# A helical minibinder against a Pirellulaceae sigma factor

A lone tryptophan stood out in the binding site on this RNA polymerase sigma factor from Pirellulaceae. Its broad indole ring was part of a mostly helical surface that also offered leucines, other aromatic residues, a few polar side chains and an acidic loop. The structures described here were computed, and every change in binding was a prediction, not a measurement.

Target sequence: MNDAPTNQSTNSCLLREHGQSVWNVIVRLLGDDGHDAADCFQQTYLQYAAQADKKSPVRNPNALLKKIAAARAIDLVRRRIRERGRTTVAEPDSMPAQRSFNPEAVLAEEELREALRFALIEIPPDQATAFVLTAIEEVSHEDAASVLGVTVNHLGVLLFRARKVLQTKLSVFAPEGRAK

Starting binder, 66 residues: SEIDELKIEISFYILIFIYDIYRKNGGGDEKLKRVIKRYIESLEKFASNGSEEAREYLEEFEKYKQ

The two are predicted to dock like this:
């Protein structure tokens, strides 16, 4: 009866249910949908499978997949920038998690998006991942803390630190490019 | 091995997922086309090394493309 020893249908369901949102996280962070995005996507699901064994059931698969994807993509961006100085072409789709669709943000969004990418790689990975999960992907603070393995209070500290760095890196857009 | 089987399965479902994006975009995205090719070649490598699952997935993908 239980001659089906694998979780093959589980992996298929996870890709069908969450694949688009996970893919969007990776492409948004990398700025392209080529080989690196596909490799990151594969490694995300392989790592998820290794963590989601029978000993530790996953309560929110979408949040965990997004956490793994964000962490891996940020690490890859960091390595790209440090290894060669190659100009990374950012052709992202919209960033719905930013909650910013007003016309004034459109012109600054291209420069802001690039500055955000550079700011995220300059802060510790846990802070960057926490910011992506909550502010961009709109994962609840409870779920984000859970997948990051920290308390909700500690998540608040991570987000506070991330926002301080982002405010510093992005201040040049607010005083001049936005108002004057 | 069980690890290879998991990797083969995940690779196949990612191939389907990326192919759907490629098709929806009208089939002109050269970056996605190269990604699709790499995934097919990876499955072909497993199949040539004796994986029955990889052979079956490749046949299923050929049918899916139609």
């Amino acid at each position: 009866m239980n001659d089906a020893p694998t979780n093959q249908s589980t992996n298929s369901c996870l890709l069908r249910e969450h694949g688009q949102s996970v893919w969007n996280v990776i492409v948004r962070l990398l700025g392209d949908d080529g080989h690196d995005a596909a490799d990151c996507f594969q490694q995300t699901y392989l790592q998820y499978a290794a963590q989601a064994d029978k000993k530790s059931p996953v309560r929110n698969p979408n949040a965990l997949l997004k956490k793994i994807a964000a962490a891996r993509a940020i690490d890859l961006v960091r390595r790209r920038i440090r290894e060669r100085g190659r100009t990374t072409v950012a052709e992202p789709d919209s960033m719905p998690a930013q909650r910013s669709f007003n016309p004034e943000a459109v012109l600054a969004e291209e420069e802001l998006r690039e500055a955000l990418r550079f700011a995220l790689i300059e802060i510790p990975p846990d802070q960057a991942t926490a910011f992506v999960l909550t502010a961009i992907e709109e994962v609840s603070h409870e779920d984000a803390a859970s997948v990051l393995g920290v308390t909700v209070n500690h998540l608040g500290v991570l987000l506070f630190r991330a926002r301080k760095v982002l405010q510093t890196k992005l201040s040049v857009f607010a005083p001049e490019g936005r108002a004057k | 091995s069980e690890i290879d089987e998991l990797k083969i399965e995940i690779s196949f479902y990612i191939l389907i997922f990326i192919y759907d994006i490629y098709r929806k975009n009208g089939g002109g995205d050269e970056k996605l086309k190269r990604v699709i090719k790499r995934y097919i070649e990876s499955l072909e490598k497993f199949a040539s090394n004796g994986s029955e699952e990889a052979r079956e997935y490749l046949e299923e993908f050929e049918k899916y493309k139609q």

The binder's first helix lay along the site, from the target's L46 and A49 to its W23, while the second ran past the target's G34, H35, A38 and Q42. Each candidate added a single binder mutation to the baseline, meaning the best design up to that point, and was compared with it.

## Around the target's Q42 and N11

The first candidate, Y39R in helix 2, was predicted to weaken binding. The tyrosine had rested against the target's Q42 and hydrogen-bonded to the backbone of its A38. Arginine bonded to Q42 instead, and the binder's S11 lost its own bond to that glutamine. A flexible, charged chain was probably a poor substitute for a ring that both packed and held a hydroxyl in position. The starting design remained the baseline.

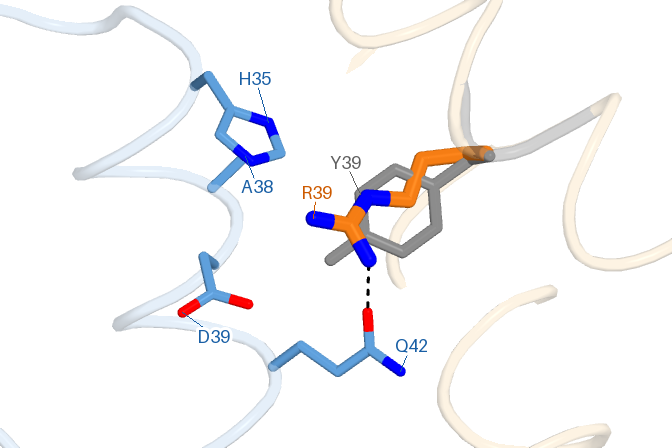
Y39R near the target's H35, A38, D39 and Q42, with the old binder laid onto the new pose, the old side chain gray, the new one orange and target residues blue. Here and below, any dashes link polar atoms that lie close in one sampled model; the description keeps to bonds found in a majority of the models.

Predicted affinity was also lower with S42K, in the same helix. The serine had made no lasting contact, whereas lysine formed a salt bridge with the target's D39 and a hydrogen bond with its Q42. The binder's Y39 gained bonds to the same partners. These added contacts did not explain the result, and the mutation was dropped.

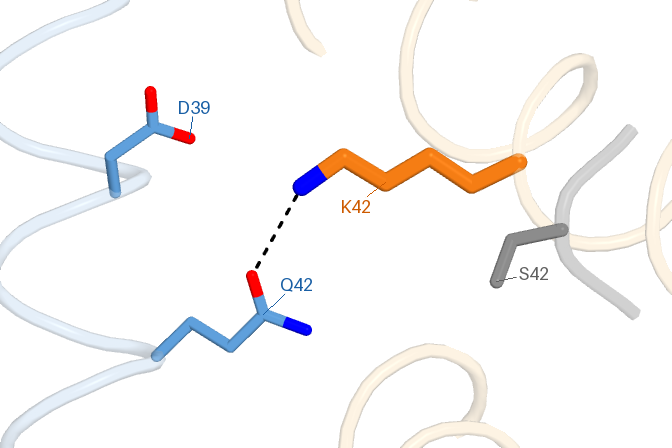
S42K beside the target's D39 and Q42.

I10A, in helix 1, was predicted to be strongly deleterious and was discarded. The isoleucine had nestled among the target's N11, Y45 and L46; with alanine, the binder could not be placed reliably. A methyl group presumably left too much of this largely nonpolar patch uncovered.

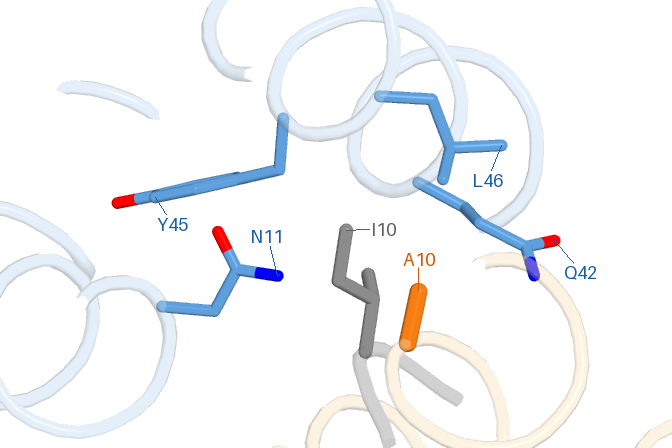
I10A with the target's N11, Q42, Y45 and L46.

One turn along, Y13L was predicted to strengthen binding and became the baseline. Tyrosine had lain against the target's S12 and L15, while leucine settled on N11 and S12. The target's L15 also changed partners, gaining the binder's F17 and losing its I14. The smaller side chain may have let the helix sit more comfortably here.

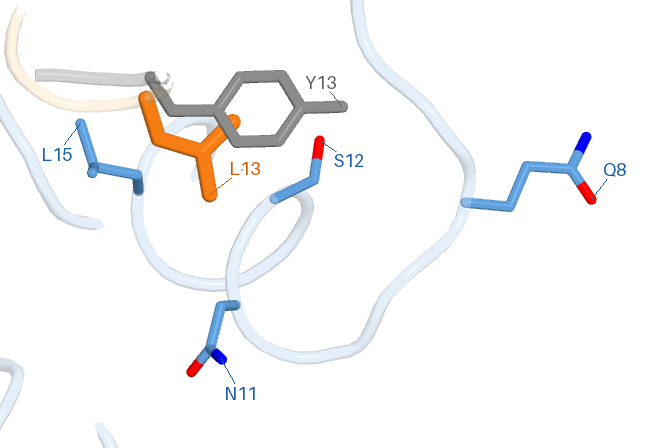
Y13L among the target's Q8, N11, S12 and L15.

On that background, the S11T candidate was predicted to bind worse, so serine stayed. Threonine preserved the hydrogen bond to the target's Q42, but the binder's Y39 no longer leaned on that glutamine. The extra methyl group may have disturbed a spot where the binder's first and second helices converged on the same target side chain.

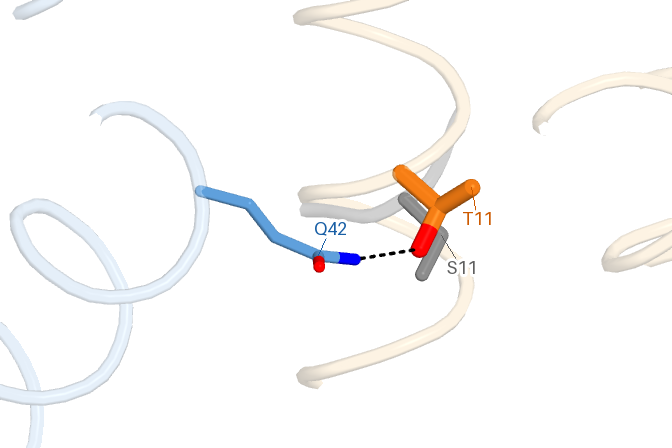
S11T next to the target's Q42.

The charge reversal E9K gave much lower predicted affinity and was set aside. Glutamate had hydrogen-bonded to the target's S9 and N11, and the lysine variant had no dependable binding mode. A carboxylate accepts hydrogen bonds from hydroxyl and amide groups, whereas lysine's ammonium group only donates them, which may be why it could not stand in.

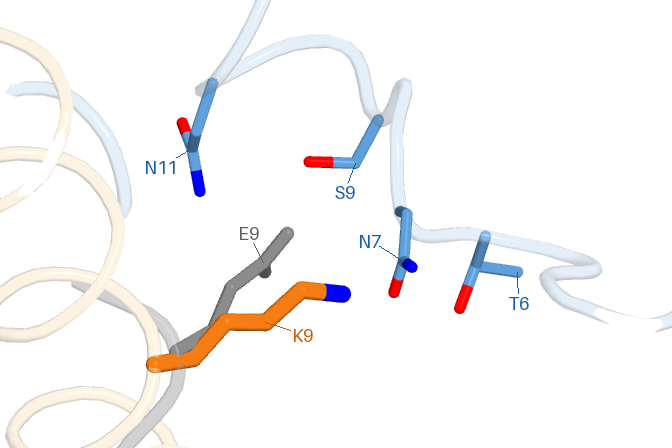
E9K with the target's T6, N7, S9 and N11.

K7Y was predicted to be beneficial, and it joined Y13L in the baseline. Lysine had touched the target's L46; tyrosine kept that contact and extended it to Q42. An aromatic ring likely offered the leucine and glutamine a broader, more rigid surface than a lysine chain could.

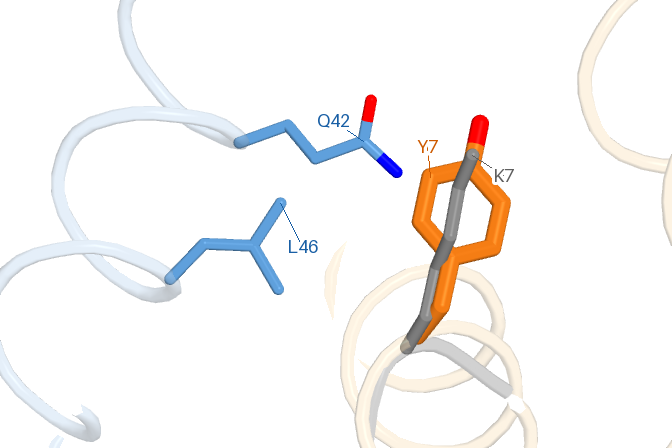
K7Y alongside the target's Q42 and L46.

## The nonpolar patches under helix 1

I10W was predicted to weaken binding greatly and was not retained. Tryptophan kept the isoleucine's contacts with the target's N11, Y45 and L46 and reached L15 as well. However, the binder's L6 came away from the target's A49, and its Y7 from Q42 and L46. The indole seemed too bulky, making its own contacts while prising the start of the helix off the surface.

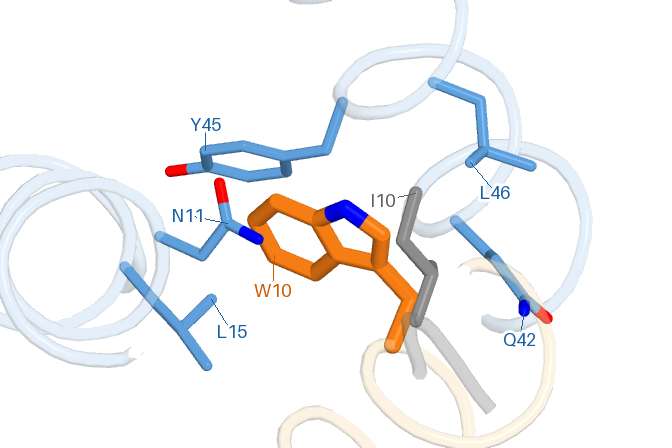
I10W amid the target's N11, L15, Q42, Y45 and L46.

With I18F, predicted affinity fell, leaving the baseline unchanged. Isoleucine had met the target's W23, and phenylalanine met both W23 and F41, but the binder shifted. Its V35 reached W23, and a backbone hydrogen bond linked its Y7 with the target's Q42. Meanwhile its L6 left A49, and its E9 and S11 lost their bonds to N11 and Q42, respectively. Accommodating the ring apparently cost more along the helix than it returned locally.

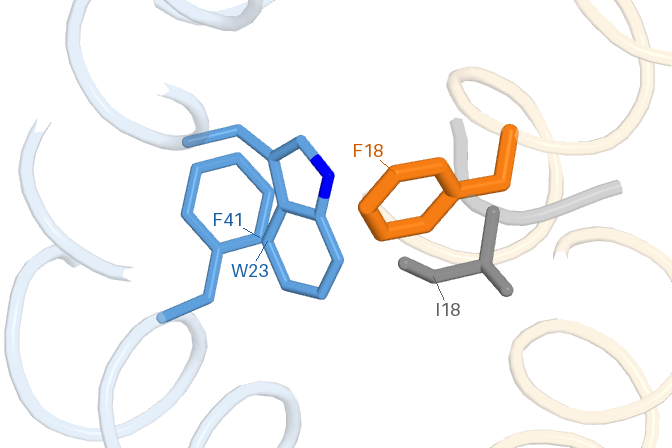
I18F by the target's W23 and F41.

The I10S candidate was predicted to bind far worse and was rejected. With the isoleucine's packing against the target's N11, Y45 and L46 removed, no convincing arrangement of the complex emerged. As with alanine, the side chain was probably too short, and its hydroxyl offered little to a nonpolar surface.

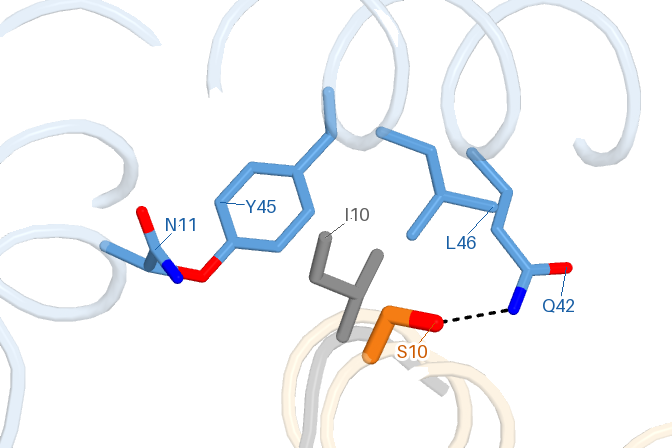
I10S with the target's N11, Q42, Y45 and L46.

I10N, too, was predicted to be highly deleterious, and isoleucine stayed. Asparagine still touched the target's L46 and formed a hydrogen bond with its Q42, but gave up N11 and Y45. Farther away, the binder's K31 lost a salt bridge to the target's D33. Taken together, the small, polar and oversized replacements suggested that position 10 needed both the size and the hydrophobicity of isoleucine.

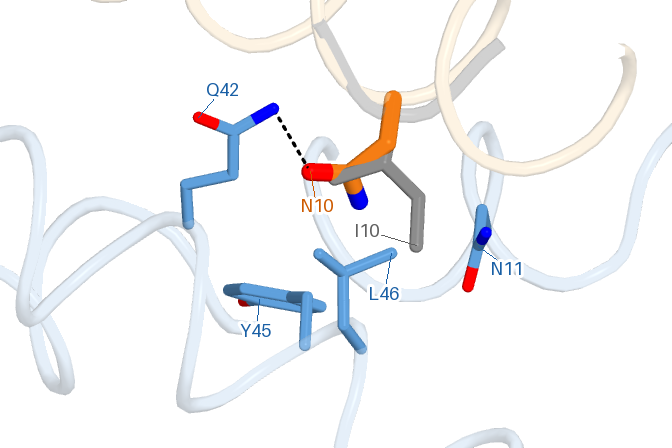
I10N facing the target's N11, Q42, Y45 and L46.

F17S lowered predicted affinity sharply and went no further. The phenylalanine had been lodged among the target's L15, G19, Q20, W23 and F41, and with serine the binder's placement became uncertain. Glycine leaves room on a helix surface, and the ring plausibly filled that space at G19 while engaging the surrounding nonpolar side chains. Serine was too small to do either.

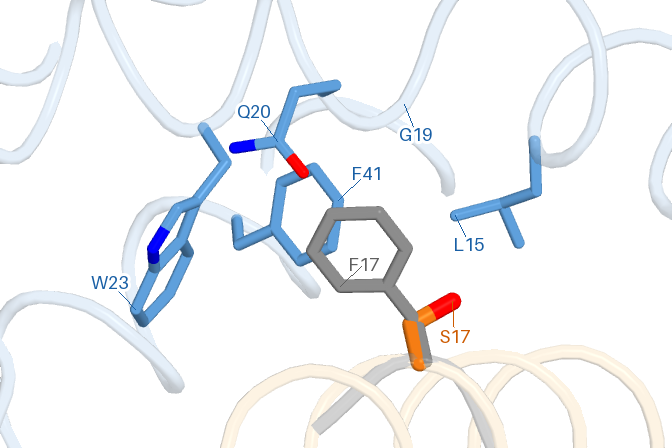
F17S, with the variant laid onto the earlier design's pose, near the target's L15, G19, Q20, W23 and F41.

## The acidic loop and its flanking helices

N25R, near the end of helix 1, was predicted to strengthen binding and was carried forward with Y13L and K7Y. Asparagine had had no consistent partner, but the longer arginine formed a salt bridge with the target's D33, while the binder's K31 lost its bridge to that aspartate. In helix 3, the binder's Y57 also came against the target's T6. Arginine may have been better placed than the lysine to pair with the carboxylate, though the new helix 3 contact could have contributed as well.

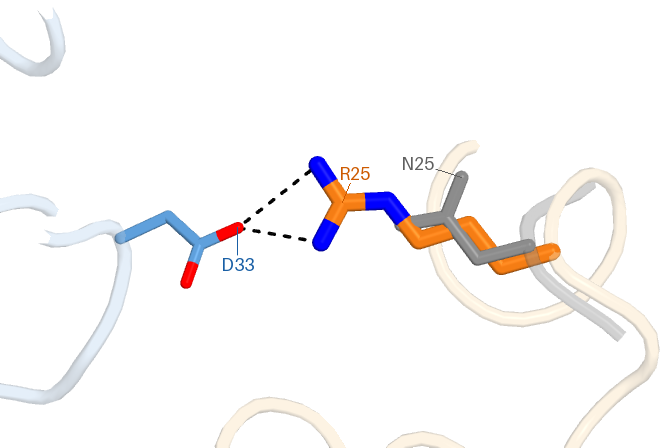
N25R and the target's D33.

S42K, tried again on this baseline, was predicted to weaken binding severely. Where serine had made no stable contact, lysine hydrogen-bonded to the target's Q42, this time without a bridge to D39, and the binder's I14 lost touch with the target's L15. These changes did not readily account for so large an effect. The lysine was left out, having been unfavorable on both backgrounds.

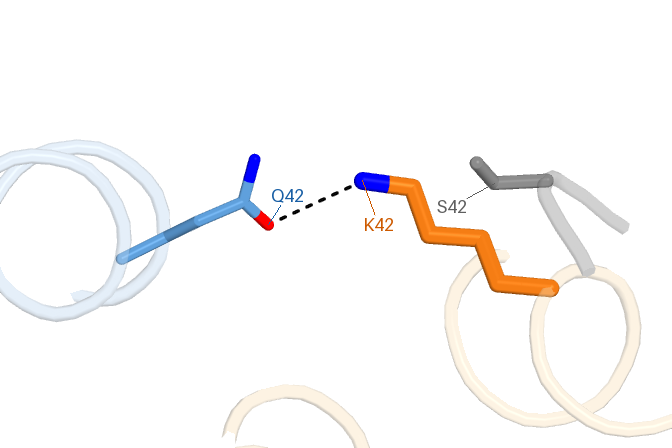
S42K close to the target's Q42.

The K31L candidate, altered in helix 2, was predicted to bind worse and was not adopted. Lysine had lain over the target's G34, whereas leucine turned to its W23 and G31. The binder's L32 also reached W23, its I18 reached F41, and its V35 reached A38. In exchange, the binder's F17 and I21 both lost W23, and its L13 lost L15. Helix 2 appeared to compete for the tryptophan, displacing more useful packing by helix 1.

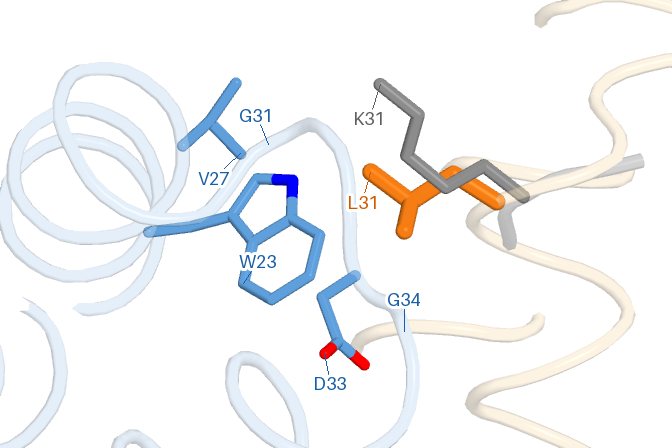
K31L, with the old binder laid onto the new pose, near the target's W23, V27, G31, D33 and G34.

Predicted affinity was far lower for I21D, which was discarded. Isoleucine had rested on the target's W23, but aspartate held no persistent contact, and the binder moved. Its E9 traded bonds with the target's S9 and N11 for bonding and packing at S12, its I10 picked up F41, and its L6 lost A49. A carboxylate was probably ill suited to the indole surface, and the disturbance reached the other end of the helix.

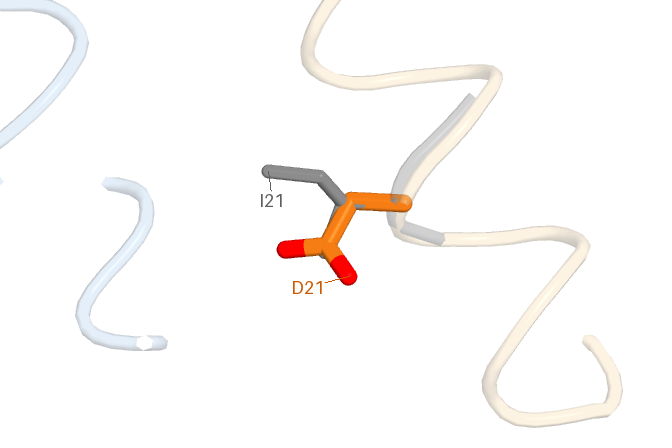
I21D, with the old binder laid onto the new pose and no target residue near enough to be drawn.

I21M was predicted to be roughly neutral, so the baseline kept its isoleucine. Methionine maintained the contact with the target's W23, although the binder's Y39 no longer packed against A38. Set beside the aspartate result, this suggested that position 21 needed a nonpolar side chain but allowed some freedom in its shape.

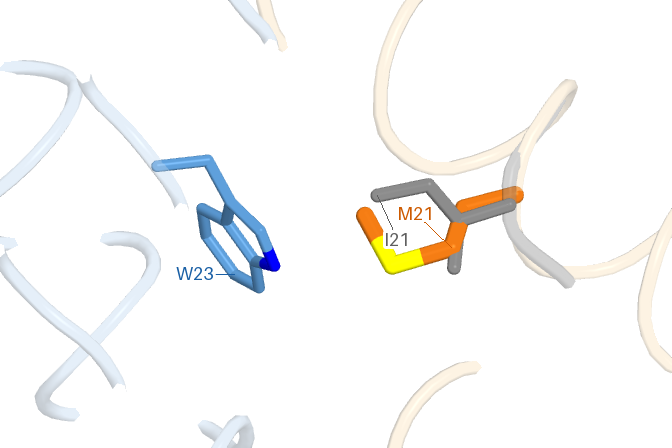
I21M against the target's W23.

## The interface as a whole

The best design combined K7Y, Y13L and N25R. It was predicted to bind far better than the starting design, and its interface was modelled with confidence.

Final binder sequence: SEIDELYIEISFLILIFIYDIYRKRGGGDEKLKRVIKRYIESLEKFASNGSEEAREYLEEFEKYKQ

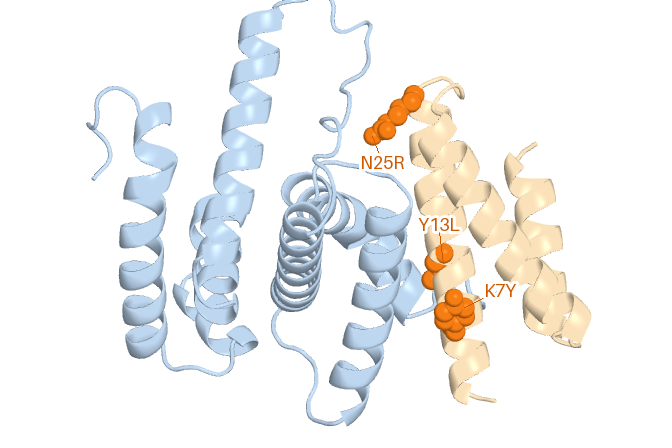
The whole final complex, with the target pale blue, the binder pale orange and the side chains that differ from the start (K7Y, Y13L and N25R) as orange spheres.

The predictions favored a closely fitted nonpolar stripe on the binder's first helix, anchored by I10 against the target's Y45 and L46 and by F17 beside its G19, W23 and F41. Around those anchors, they preferred tyrosine at binder position 7, leucine at 13, isoleucine at 18, and isoleucine or methionine at 21. They also favored particular polar partners: the binder's E9 for the target's S9 and N11, its S11 and Y39 around the target's Q42, and its R25 for the target's D33.

They disfavored small or polar replacements for the anchors, extra bulk at binder positions 10, 11 and 18, an acid at 21, leucine at 31, and the positive side chains tried at 9, 39 and 42. Several candidates gained contacts and still had lower predicted affinity, so a new interaction was best judged together with what it displaced along helix 1.